Client: The target is the E3 ubiquitin-protein ligase ZNRF1.

Target sequence: GKTPSLVVVRVLWFSSLSGFKCPICSKSVASDEMEMHFIMCLSKPRLSYNDDVLTKDAGECVICLEELLQGDTIARLPCLCIYHKSCIDSWFEVNRSCPEHPAD

Starting minibinder: QNNLNKKLLEHLKAFHRAYVLQQEMIQLIEEVPVEEVDEVLEAFEIEAEEIVQAVEDEQGKRNLRLYVKVIRMNLMIMIRRKKKLHRKLLKLNQ

The two are predicted to dock like this:
Amino acid sequence: GKTPSLVVVRVLWFSSLSGFKCPICSKSVASDEMEMHFIMCLSKPRLSYNDDVLTKDAGECVICLEELLQGDTIARLPCLCIYHKSCIDSWFEVNRSCPEHPAD
Amino acid sequence: QNNLNKKLLEHLKAFHRAYVLQQEMIQLIEEVPVEEVDEVLEAFEIEAEEIVQAVEDEQGKRNLRLYVKVIRMNLMIMIRRKKKLHRKLLKLNQ
């Protein structure tokens, strides 16, 4: 129809007021550079991690919010954060940094 | 040249729509009851696919699908956190 939807009006208004935040690194990016910046962020290499099996309970995995229990298979990142191995592997399919340390 | 400019504008519009969609879904996840939060993800999937299919350029589709995948992962994390907080609150009231 000729009447713009609330979604269309909201998109036009939002685009005129601010740039985009990259979903990977959270930096603000100009609208016309958003795609290129996103692809460059996604092209960064994955962080290396050490596999391990927990010997003591260690709180919660920030990705799934379930406990890190003795016997769980975990990943230990260079920043010393730990996560379930399956959680961090899934995270790294679409992200390139530690969930707690996105700047790196 | 004219064809390249049309593709760039098409890419720009699609990424803008996906970004706005993300912001709308974030707001919905925070506002709706926990029982309805999975429906937000379903709505996201439908709307995101429409945005992707509106793009004719194949490179634009590939890049946009990667972008949608990142958004989906972030929304799923938000939903899991909402459900976990709800479960913790229920345990405290017992």

Consultant: All structures and effects of sequence changes here are computed predictions, not measurements.

Client: What happens with Val20 to Glu and Leu66 to Tyr in the binder?

Consultant: Predicted affinity falls. Position 20, in the binder's first helix, still touches target Phe14, and position 66, in its third, still meets target Phe38 and Leu42. The unchanged partners leave the loss unexplained, though a charge or a bulkier ring may suit these nonpolar surfaces less well. The starting design remains the parent sequence, on which the next variant is built.

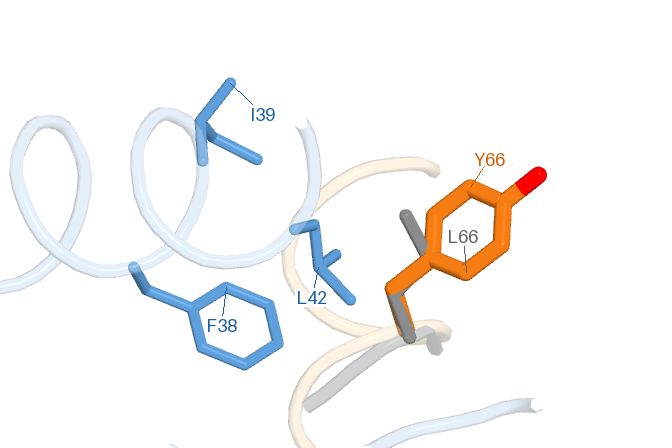
Binder Leu66 to Tyr beside target Phe38, Ile39 and Leu42, with the old side chain gray, the new one orange and target residues blue. In every panel, a dashed line is a polar contact in that particular model; the text goes by what most predictions agree on, which may be fewer bonds.

Client: How about Phe15 to Leu with Lys69 to Leu?

Consultant: This variant is predicted to bind far more weakly, and it has no reliable placement on the target. In the parent sequence, Phe15 in the first helix lies against target Glu35, while Lys69 in the third forms a salt bridge with target Glu93. Leucine supplies neither ring nor charge, and either loss could matter.

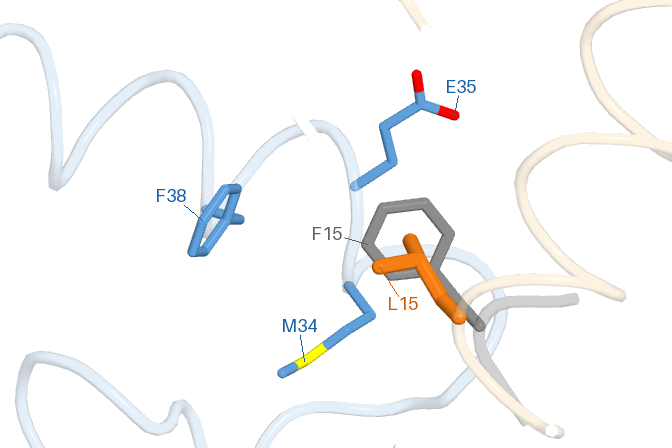
Binder Phe15 to Leu near target Met34, Glu35 and Phe38.

Client: And Phe15 to Ala with Asn63 to Val?

Consultant: The pair is predicted to be severely damaging, leaving the binding geometry uncertain. Binder Asn63, in the third helix, hydrogen-bonds to target Glu35 and touches target Ile39. Valine cannot make that bond and alanine lacks the ring, so both swaps may loosen the hold on the same target helix.

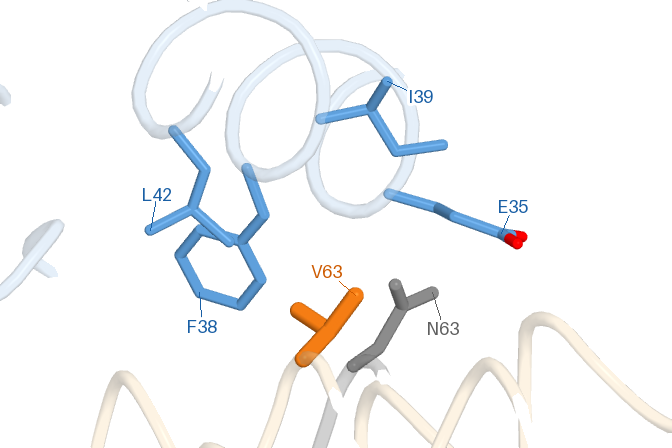
Binder Asn63 to Val with target Glu35, Phe38, Ile39 and Leu42.

Client: What do Tyr67 to Leu and Val70 to Ala do?

Consultant: Together they are predicted to be neutral. In the binder's third helix, Leu67 keeps target Pro23 and Phe38 but loses Met34, while Ala70 keeps target Val94 but loses Pro23 and Phe38. Binder Phe15 now reaches target Phe38, which may compensate. Neither swap is carried forward here.

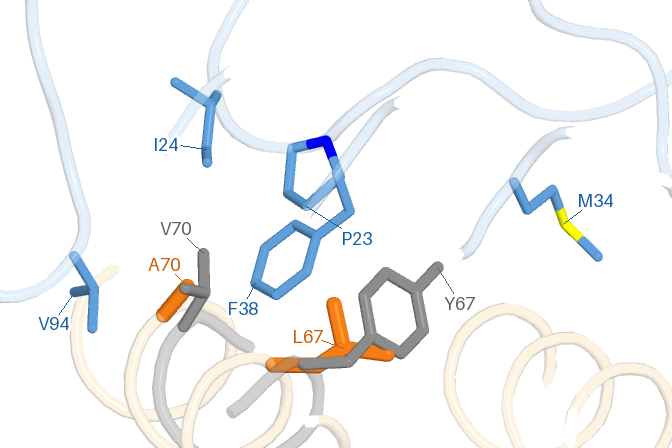
Binder Tyr67 to Leu and Val70 to Ala among target Pro23, Met34, Phe38 and Val94.

Client: What about Tyr19 to Lys and Lys69 to Asn?

Consultant: Predicted affinity falls sharply, and no dependable complex emerges. Binder Tyr19, in the first helix, rests against target Phe14 and Phe20, an aromatic patch that probably suits a charged lysine poorly. Asn69 also gives up the charge that pairs with target Glu93, so the blame cannot be assigned.

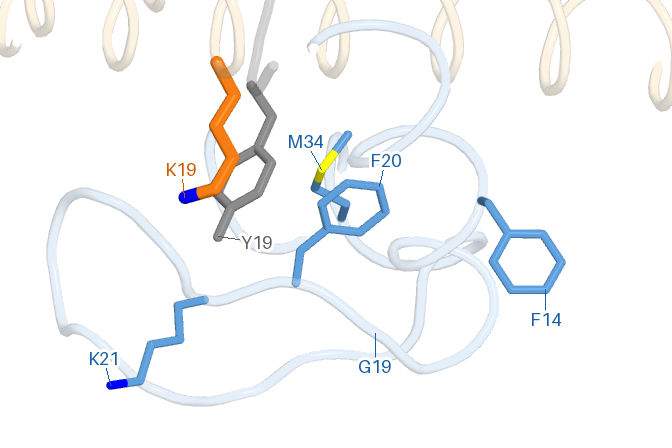
Binder Tyr19 to Lys near target Phe14, Phe20 and Lys21.

Client: Suppose we combine Phe15 to Gln, Glu24 to Lys, Ile77 to Leu and Arg81 to Ile?

Consultant: That is predicted to be strongly deleterious, and the new contacts cannot be trusted. In the parent sequence's third helix, Ile77 meets target Trp91, and Arg81 hydrogen-bonds to the backbone of target Val62. Glu24, in its first helix, only grazes target Arg10. Losing the Phe15 ring or the Arg81 bond could contribute, but no swap is isolated.

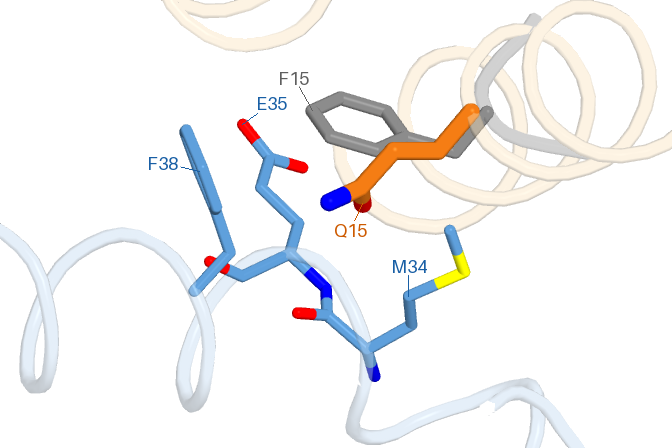
Binder Phe15 to Gln, overlaid on the earlier design's pose, with target Met34, Glu35 and Phe38.

Client: How do Gln23 to Arg, Glu24 to Ala, Tyr67 to Arg and Arg81 to Asn fare?

Consultant: Much weaker binding is predicted, with no settled position for the binder. Its Gln23 and Glu24 have little contact to lose, but its Tyr67 covers target Pro23, Met34 and Phe38. Placing a charge in that hydrophobic patch is a plausible cost, as is shortening binder Arg81.

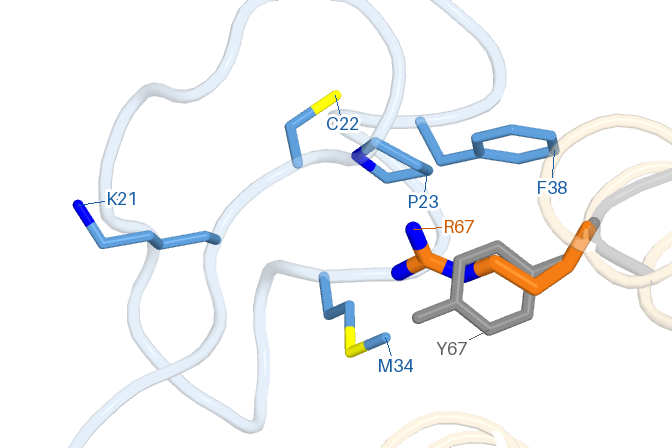
Binder Tyr67 to Arg, overlaid on the earlier design's pose, with target Pro23, Met34 and Phe38.

Client: What of Phe15 to Tyr with Asn74 to Val?

Consultant: Predicted affinity falls steeply. Binder Tyr15 keeps target Glu35 and adds Met34, while Val74, in the third helix, loses only a faint contact with target Pro23. These contacts do not explain the drop, though burying tyrosine's hydroxyl could be costly.

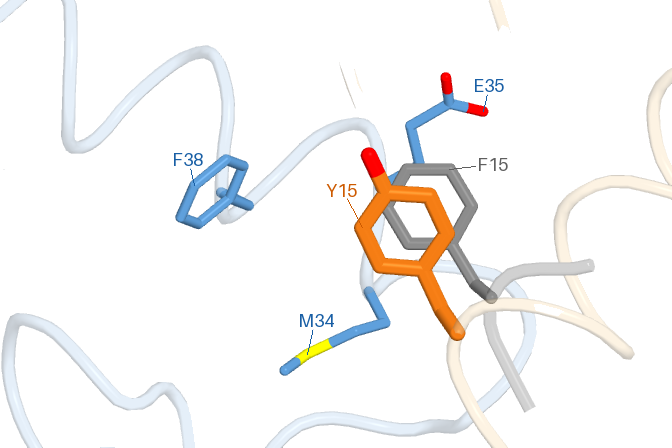
Binder Phe15 to Tyr beside target Met34, Glu35 and Phe38.

Client: And Leu66 to Lys with Lys69 to Arg?

Consultant: These swaps are predicted to be tolerated, without a gain, so the parent sequence stays. Binder Lys66 still lies against target Phe38 and Leu42, presumably using its hydrocarbon stem much as leucine does. Binder Arg69 loses touch with target Val94 but preserves the salt bridge to target Glu93.

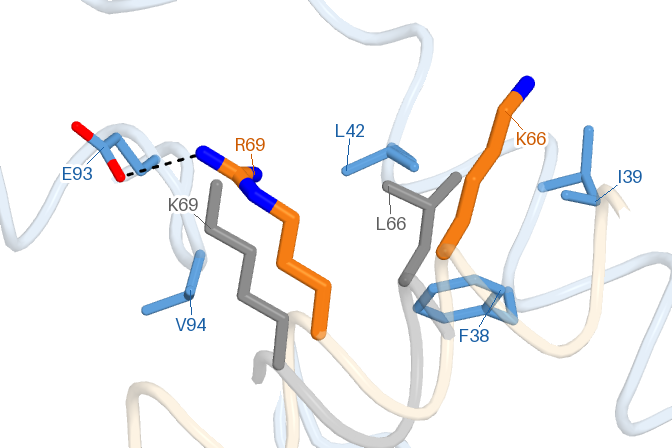
Binder Leu66 to Lys and Lys69 to Arg with target Phe38, Leu42, Glu93 and Val94.

Client: What follows from Glu24 to Gln and Val70 to Phe?

Consultant: The variant is predicted to bind much more weakly. Binder Gln24 picks up target Trp13. Phe70 keeps target Pro23 and Val94 and adds Asn95, but both it and binder Leu66 lose target Phe38. The large ring may wedge the third helix away from that residue.

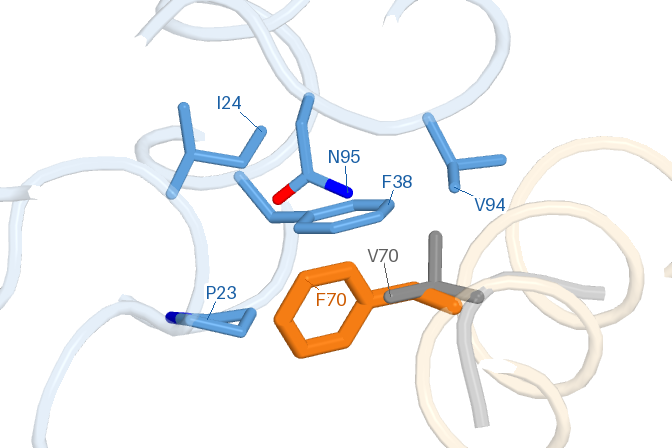
Binder Val70 to Phe among target Pro23, Phe38, Val94 and Asn95.

Client: How about Tyr19 to Phe with Tyr67 to Leu?

Consultant: Predicted affinity is essentially unchanged. Binder Phe19 leaves target Phe14 and spreads across Phe20 through Pro23 and Met34, while binder Leu67 again gives up target Met34. Neither hydroxyl appears essential, yet the added contacts bring no net benefit, and the parent sequence stands.

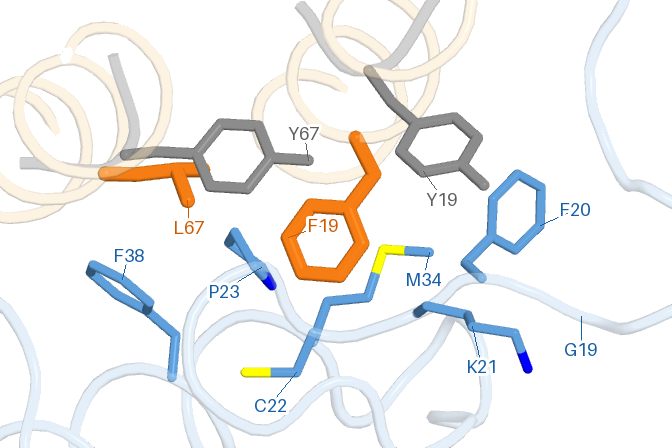
Binder Tyr19 to Phe and Tyr67 to Leu with target Phe20, Pro23, Met34 and Phe38.

Client: What about Phe15 to Ile, Glu24 to Gln, Gln27 to Asn and Asn63 to Tyr?

Consultant: This set is predicted to be highly damaging, with no convincing docked arrangement. Binder positions 24 and 27 contribute little contact in the parent sequence, whereas Phe15 and Asn63 both meet target Glu35. A branched side chain at 15 or a bulky ring at 63 may fit that helix badly.

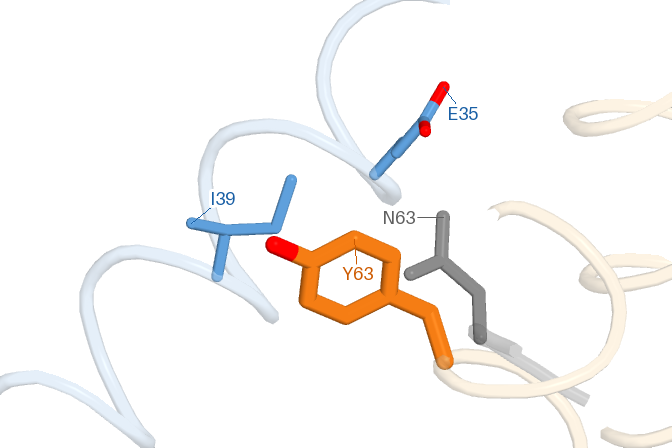
Binder Asn63 to Tyr beside target Glu35 and Ile39.

Client: And Asn63 to Leu with Arg81 to Lys?

Consultant: Predicted affinity rises, and this variant becomes the parent sequence. Binder Leu63 loses the hydrogen bond to target Glu35 but still touches it and Ile39, and adds target Phe38. Lys81 loses the backbone bond to target Val62 and only brushes target Leu65. Better hydrophobic packing at 63 is the likelier cause, although the swaps are not separated.

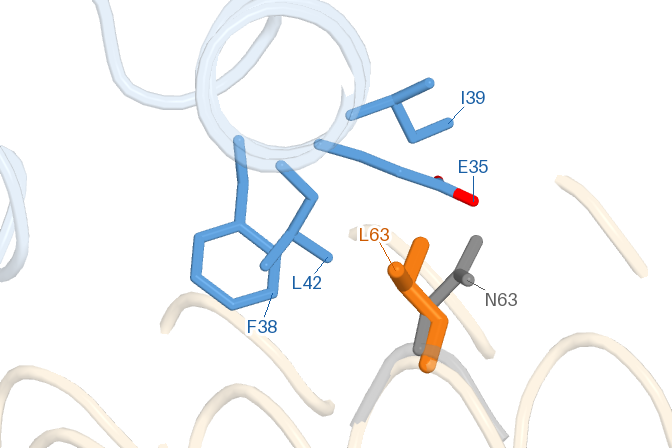
Binder Asn63 to Leu, with the old binder overlaid on the new pose, near target Glu35, Phe38 and Ile39.

Client: What do Glu24 to Ile and Val70 to Ala do?

Consultant: They are predicted to be advantageous, and both enter the parent sequence. Binder Ile24 finds a nonpolar partner in target Val8, where glutamate has no steady contact. Ala70 keeps target Pro23 and Val94 while releasing target Ile24 and Phe38, and binder Tyr19 gains a hydrogen bond to the backbone of target Lys21. The new nonpolar contact or a closer fit around alanine could be responsible.

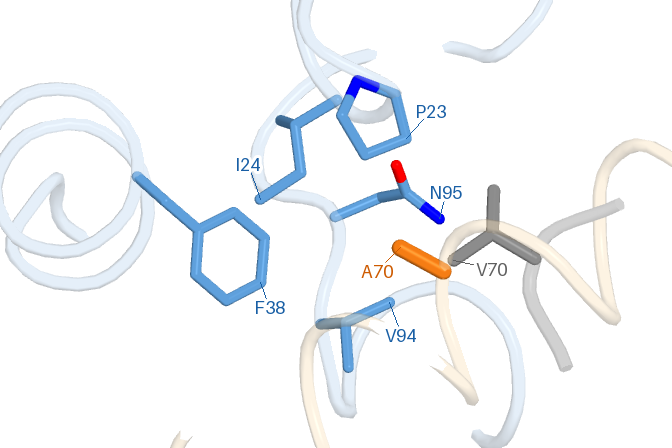
Binder Val70 to Ala among target Pro23, Ile24, Phe38 and Val94.

Client: How do Leu63 to Met and Tyr67 to Ser fare?

Consultant: Predicted affinity falls a long way, and the binding mode becomes unclear. Binder Leu63 and Tyr67 both touch target Phe38. Small, polar serine probably leaves that patch poorly covered, and flexible methionine may fit less snugly than leucine. Neither swap is kept.

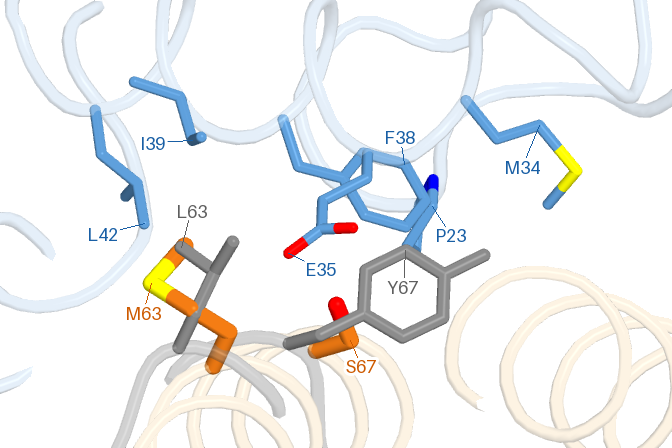
Binder Leu63 to Met and Tyr67 to Ser with target Pro23, Met34, Phe38 and Ile39.

Client: What about Leu12 to Gln, Ile24 to Glu, Glu36 to Lys and Tyr67 to Leu?

Consultant: This variant is predicted to bind more tightly, and all its swaps are kept. Gln12, in the binder's first helix, adds target Ser31 to the contact with Asp32, a polar loop that should suit an amide. Binder Glu24 gives up target Val8, and position 36, in the second helix, has no steady contact either way. The binder shifts: its Leu67 leaves target Met34, which its Phe15 and His16 now reach. Earlier variants containing Leu67 are predicted to be neutral, so the credit stays with the combination.

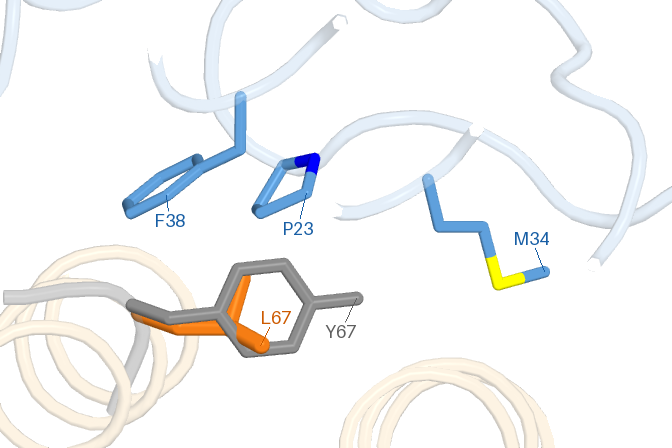
Binder Tyr67 to Leu beside target Pro23, Met34 and Phe38.

Client: Which design is best overall?

Consultant: That latest variant, whose predicted affinity is far above the starting design's and whose interface is modelled with confidence. It differs from the start by Gln12, Lys36, Leu63, Leu67, Ala70 and Lys81.

Final sequence: QNNLNKKLLEHQKAFHRAYVLQQEMIQLIEEVPVEKVDEVLEAFEIEAEEIVQAVEDEQGKRLLRLLVKAIRMNLMIMIRKKKKLHRKLLKLNQ

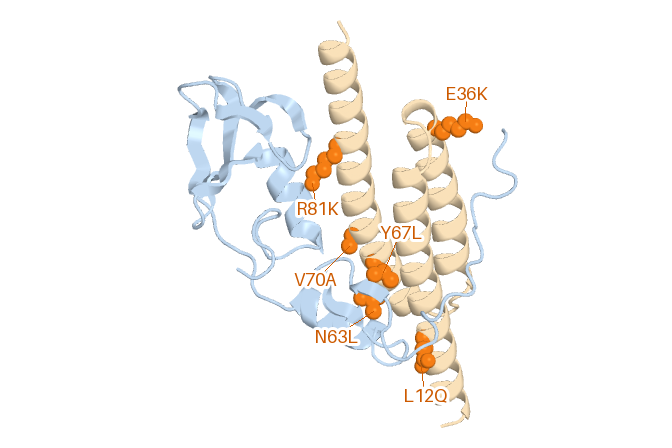
The whole final complex, with the target pale blue, the binder pale orange and side chains that differ from the start as orange spheres.

Client: So what does this target want from a binder?

Consultant: The predictions favor hydrophobic cover for target Pro23, Phe38 and Val94, supplied by the binder's third helix: leucine at 63, an aliphatic stretch at 66, leucine or tyrosine at 67, and a small residue at 70. Farther along, binder Met73 and Ile77 meet target Trp91. The predictions also favor a positive charge at binder position 69, opposite target Glu93. In the first helix, they favor Phe15 against target Met34, Glu35 and Phe38, and an aromatic ring at 19 beside target Phe20.

They argue against replacing binder Phe15, removing the charge at 69, or placing lysine at 19, arginine or serine at 67, or phenylalanine at 70. Because every variant combines swaps, each of these preferences is an inference.